Engineer: The target is an ABM domain-containing protein from Sphingomonadales, possibly just one domain of it: MISTIVRFKLAPGETHEEALEEIKKTIPIYQAAAPALIRKAIHLDAEAGVGRSIYLWADRASAEAFFARASEMIKAKTGHAPDVEYLDCDIVVDNQSGDVIFN

The starting binder is a nanobody, numbered sequentially along its chain: EVQLQESGGGLVQAGGSLRLSCAASGSSSKLIVMGWYRQAPGKQREVVAVINDEGNPYYVDSVKGRFTISRDNAKNTVYLQMNSLKPEDTAVYYCNVLKEDDWGATEWGKGTLVTVSS

Where do they meet?

Analyst: On a mostly helical patch of the target, where P28, I29, A32 and M73 offer nonpolar surface and K25, R69 and K77 carry positive charge. All structures and outcomes here are computed predictions, with no binding measurements behind them.

Engineer: With the starting design as the baseline, what does I51T do? The binder's I51, in CDR2, makes no steady target contact.

Analyst: It is expected to reduce affinity sharply, and no reliable pose emerges. Contacts don't explain this, but isoleucine may support the loop from within.

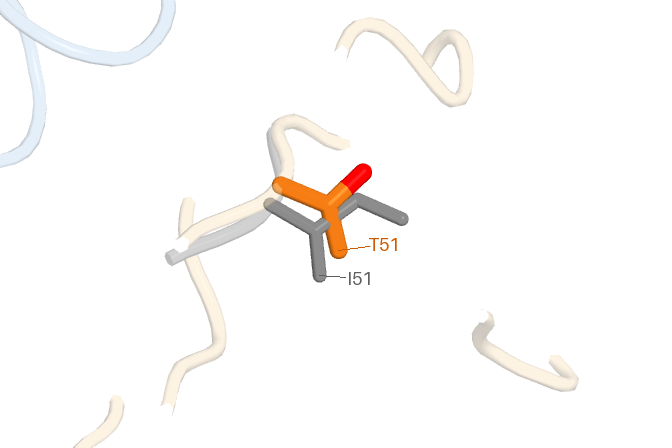
I51T, with no target residue near enough to draw; close-ups show old side chains in gray, new ones in orange and target residues in blue. These views use one predicted model apiece and draw its polar contacts as dashes; only those that persist from model to model count as bonds in the text.

Engineer: The binder's N56 hydrogen-bonds to the target backbone at A32 and A34. What about N56G?

Analyst: That mutant is a far poorer predicted binder, with no dependable placement. Glycine has no side-chain amide, so those bonds are probably forfeited.

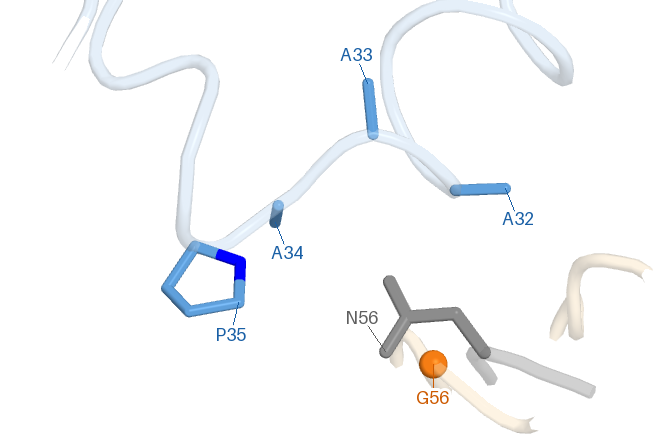
N56G beside target residues A32 to P35.

Engineer: And N52R? This CDR2 asparagine rests against the target's A32 and hydrogen-bonds to its backbone.

Analyst: It is expected to reduce affinity greatly, leaving the docking uncertain. Arginine may be too long for such a close fit.

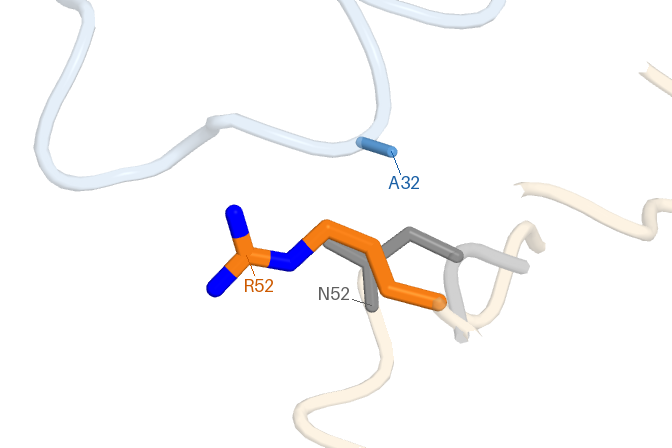
N52R with the target's A32.

Engineer: Y58, also in CDR2, lies against the target's Q31. How does Y58I fare?

Analyst: It is a much poorer predicted binder and finds no convincing pose. Branched isoleucine presumably cannot reproduce the ring's flat face.

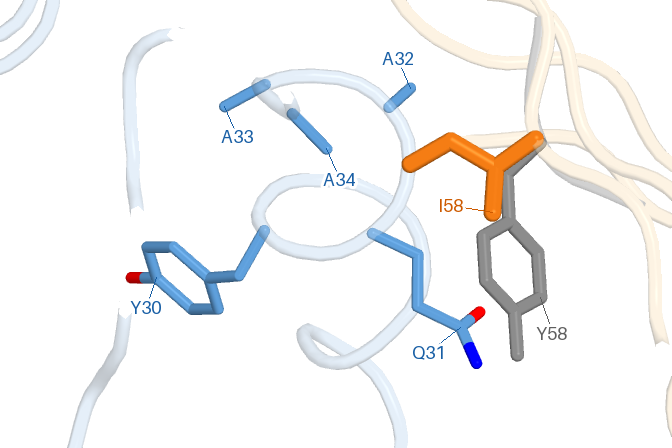
Y58I overlaid on the baseline pose, near target residues Y30 to A34.

Engineer: The binder's D53 forms a salt bridge with the target's R69. What happens with D53Y?

Analyst: The replacement is expected to reduce affinity, and its pose is unresolved. Neutral tyrosine cannot keep the charge pair, which is the likely cost.

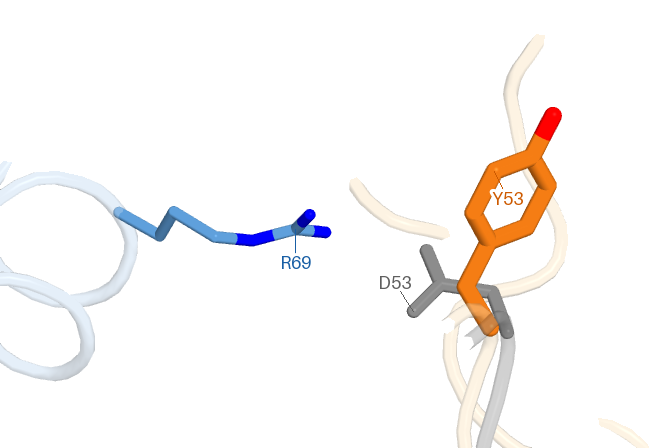
D53Y with the target's R69.

Engineer: Back at I51, with no steady target contact, what about I51W?

Analyst: This is a far poorer predicted binder, without a trustworthy pose. Since both a smaller polar residue and a bulkier aromatic one fare badly, the nanobody's own packing may need isoleucine's shape.

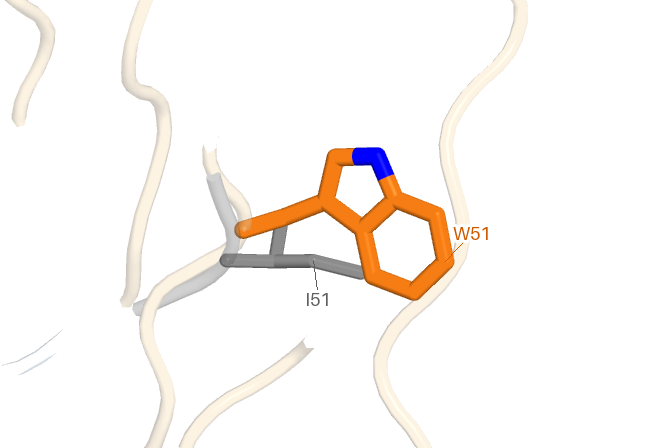
I51W, with no target residue close enough to be shown.

Engineer: V33 in CDR1 nestles against the target's P28 and I29. What does V33L do?

Analyst: It is expected to reduce affinity substantially, and no clear pose remains. Leucine is also hydrophobic, so its extra length and different branching are the likely problem.

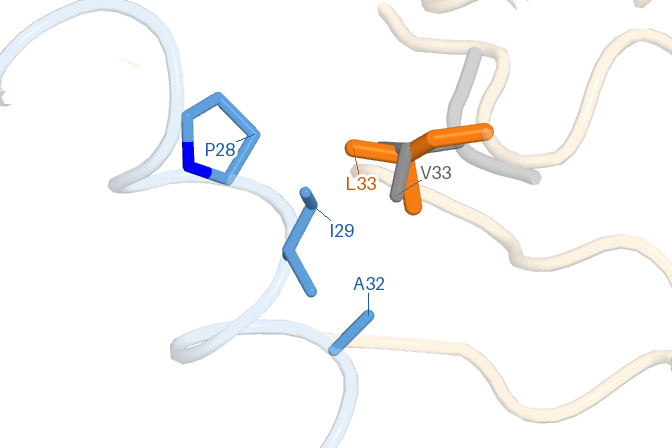
V33L facing the target's P28, I29 and A32.

Engineer: What about Y58F, at the tyrosine touching the target's Q31?

Analyst: It is a better predicted binder and becomes the baseline. F58 still lies against Q31. Taken with Y58I, this suggests that the ring matters and the hydroxyl is dispensable, though the contacts don't show why removing it helps.

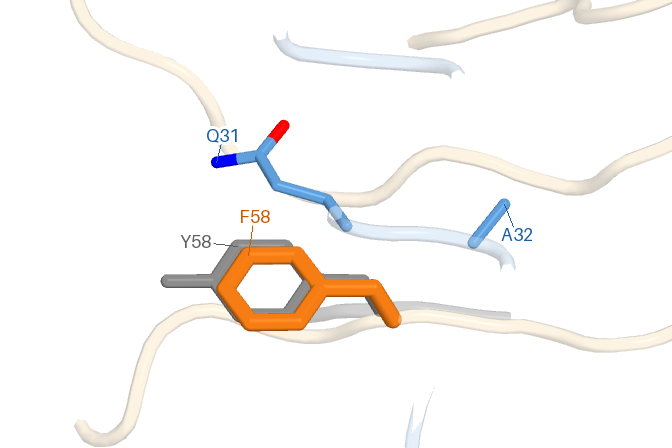
Y58F beside the target's Q31 and A32.

Engineer: G104 in CDR3 only grazes the target's K25. How about G104T?

Analyst: It is expected to enhance affinity, so it joins Y58F in the baseline. T104 meets the target's E22 and K25. The binder's I32 gains contact with R69 and its W103 with F66, while its K30 no longer sits near the like-charged R69. Threonine plausibly adds surface and steadies the loop.

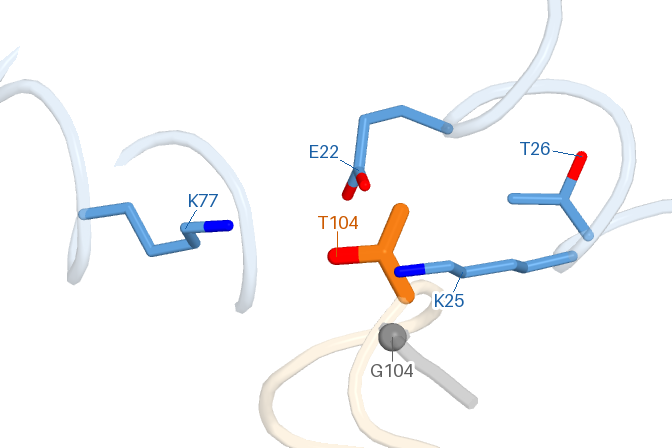
G104T among the target's E22, K25, T26 and K77.

Engineer: And N56K, at the asparagine bonded to the backbone of the target's A32 and A34?

Analyst: The mutant is a much poorer predicted binder. K56 merely brushes A34 and P35, and the binder's N52 loses its hold on A32, although V47 and V50 reach the target's Q31. As with glycine, losing the amide seems to unseat CDR2.

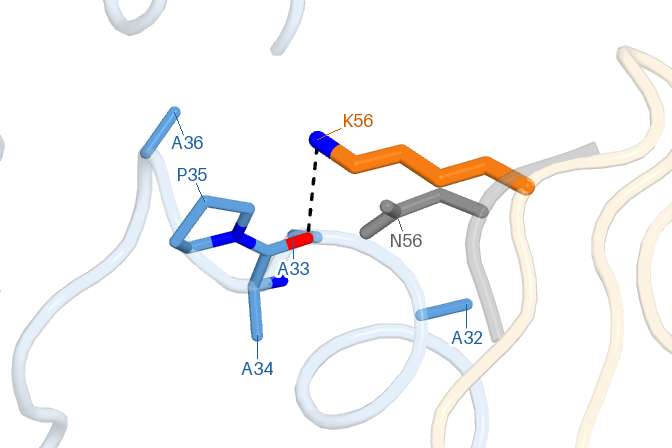
N56K alongside target residues A32 to A36.

Engineer: E100 in CDR3 pairs with the target's R69. What does the charge reversal E100K do?

Analyst: It is expected to reduce affinity. K100 bridges to the target's E72 instead, while the binder's I32 loses R69 and its T104 loses E22. The new pair apparently cannot make up for putting positive charge near R69.

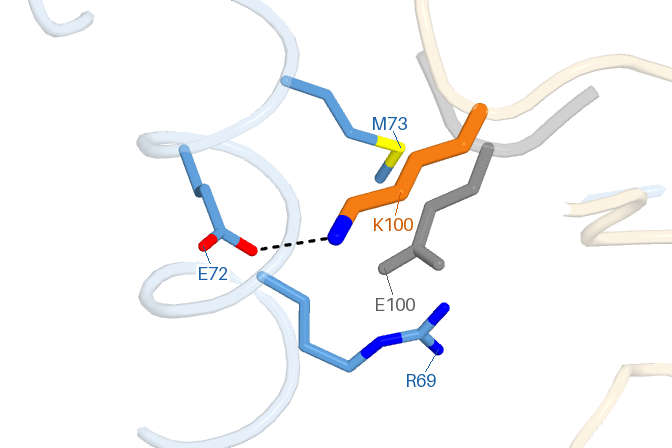
E100K with the target's R69, E72 and M73.

Engineer: The baseline's F58 rests on the target's Q31. What about F58S?

Analyst: That gives a far poorer predicted binder with no settled pose. Serine offers little packing surface, and like isoleucine it lacks the ring this position seems to need.

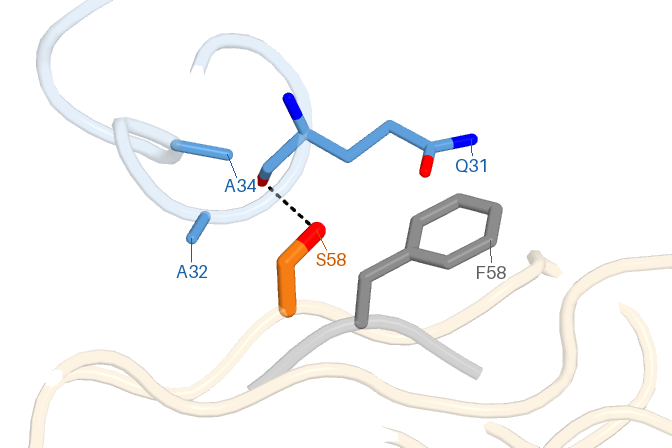
F58S near the target's Q31, A32 and A34.

Engineer: How does E100D fare, shortening the acid that pairs with the target's R69?

Analyst: It is expected to enhance affinity and is carried into the baseline. D100 keeps the salt bridge, though the binder's L98 loses touch with P28. A shorter acid may hold the pair with less flexibility, but the contacts alone don't explain the gain.

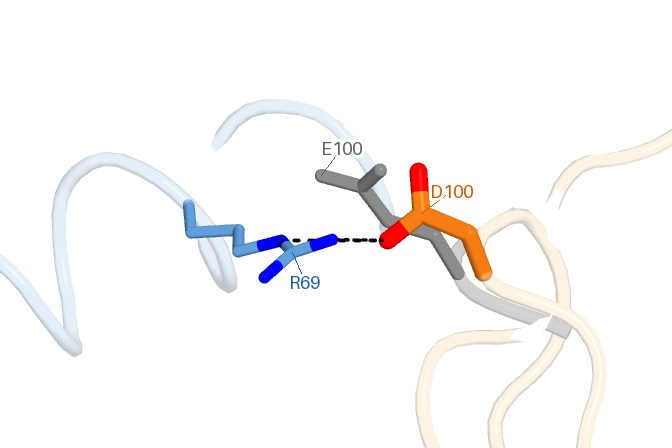
E100D with the target's R69.

Engineer: I32 in CDR1 now touches the target's I29 and R69. What happens with I32E?

Analyst: It is a much poorer predicted binder. E32 still touches I29 and forms a salt bridge with R69. However, the binder's D102 trades its salt bridge to K77 for a backbone hydrogen bond, and its T106 leaves K25. Charge probably sits badly against nonpolar I29.

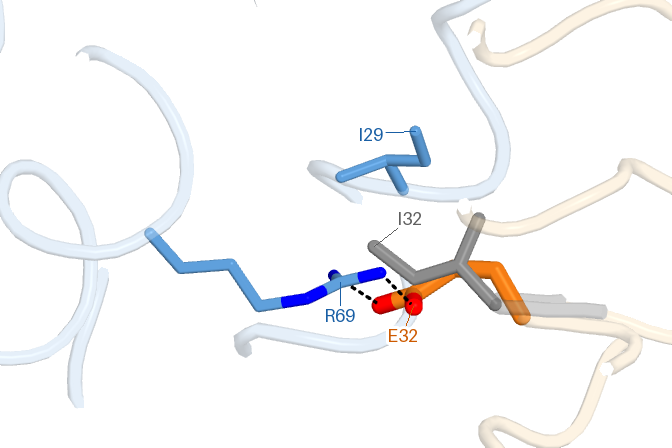
I32E beside the target's I29 and R69.

Engineer: D101 in CDR3 makes only glancing contact with the target's M73 and K77. What about D101I?

Analyst: This replacement is expected to reduce affinity. I101 hardly reaches M73, and the binder's I32, D102 and T106 lose I29, K77 and K25 respectively. Aspartate may help shape the loop for its neighbors.

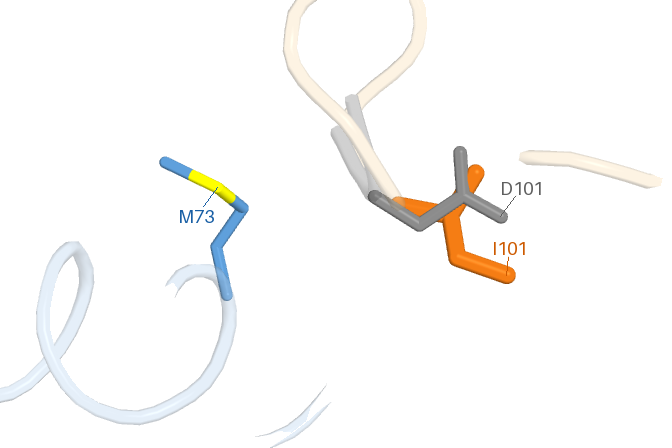
D101I near the target's M73.

Engineer: The binder's W103 spans the target's I29, F66, A70 and M73. What does W103L do?

Analyst: It is expected to reduce affinity steeply. Of those four contacts, L103 keeps only M73. The binder's D100 and I32 lose R69 and its V50 loses P28, although E54 picks up a salt bridge to R69. Leucine seems too small to cover the patch.

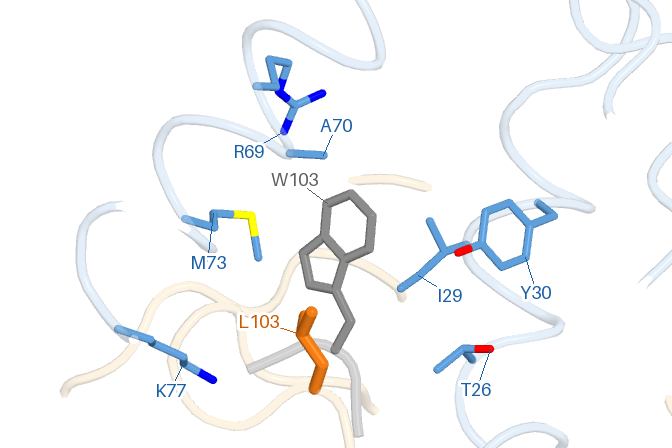
W103L with target residues including I29, R69, A70 and M73.

Engineer: And I32D, at the isoleucine contacting the target's I29 and R69?

Analyst: It is a far poorer predicted binder. D32 pairs with R69 but misses I29, and the binder's D102, W103 and T106 lose K77, F66 and K25 respectively. Both acids gain a salt bridge here and still fare badly, suggesting that hydrophobic packing is worth more.

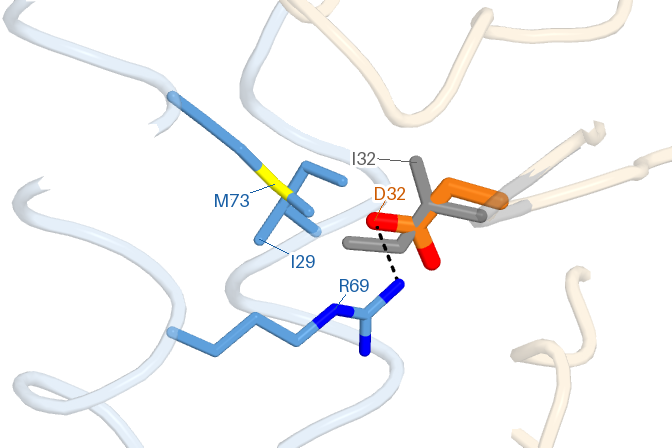
I32D with the target's I29, R69 and M73.

Engineer: L98 in CDR3 sits against the target's I29. How does L98W fare?

Analyst: It is a poorer predicted binder. W98 touches P28 and I29 and hydrogen-bonds to the backbone of K25, but the binder's V33 loses P28 and its T106 loses K25. The large ring may simply displace its neighbors.

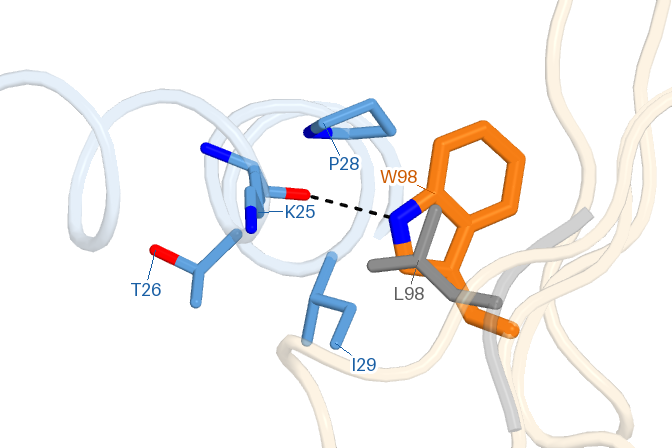
L98W among the target's K25, T26, P28 and I29.

Engineer: Which design comes out best overall?

Analyst: Y58F+E100D+G104T is a far better predicted binder than the start, with moderate confidence in its modelled interface. Its sequence is: EVQLQESGGGLVQAGGSLRLSCAASGSSSKLIVMGWYRQAPGKQREVVAVINDEGNPFYVDSVKGRFTISRDNAKNTVYLQMNSLKPEDTAVYYCNVLKDDDWTATEWGKGTLVTVSS

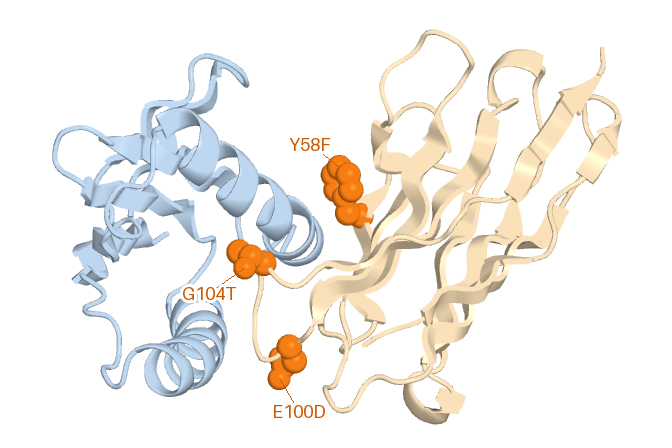
The final complex, with the target in pale blue, the binder in pale orange and the side chains that differ from the start as orange spheres.

Engineer: What does this target want from a binder?

Analyst: The predictions favor closely fitted hydrophobic residues around the target's P28 and I29, supplied by the binder's I32, V33, V50 and L98, with W103 stretching across to F66, A70 and M73. In CDR2, they favor asparagines at 52 and 56 for the target backbone, and an aromatic ring at 58 against Q31, preferably phenylalanine.

Acids complement the target's positive charges, with D53 and D100 facing R69 and D102 facing K77. Threonine is preferred to glycine at 104, although in the final model it is T106 that rests on K25. The binder's I51 and D101 appear worth keeping despite little direct contact.

The predictions argue against acids at binder position 32, extra bulk at 33, 52 or 98, lysine at 56 or 100, and shrinking W103. Here a new salt bridge or hydrogen bond does not appear to repay disturbing the existing fit.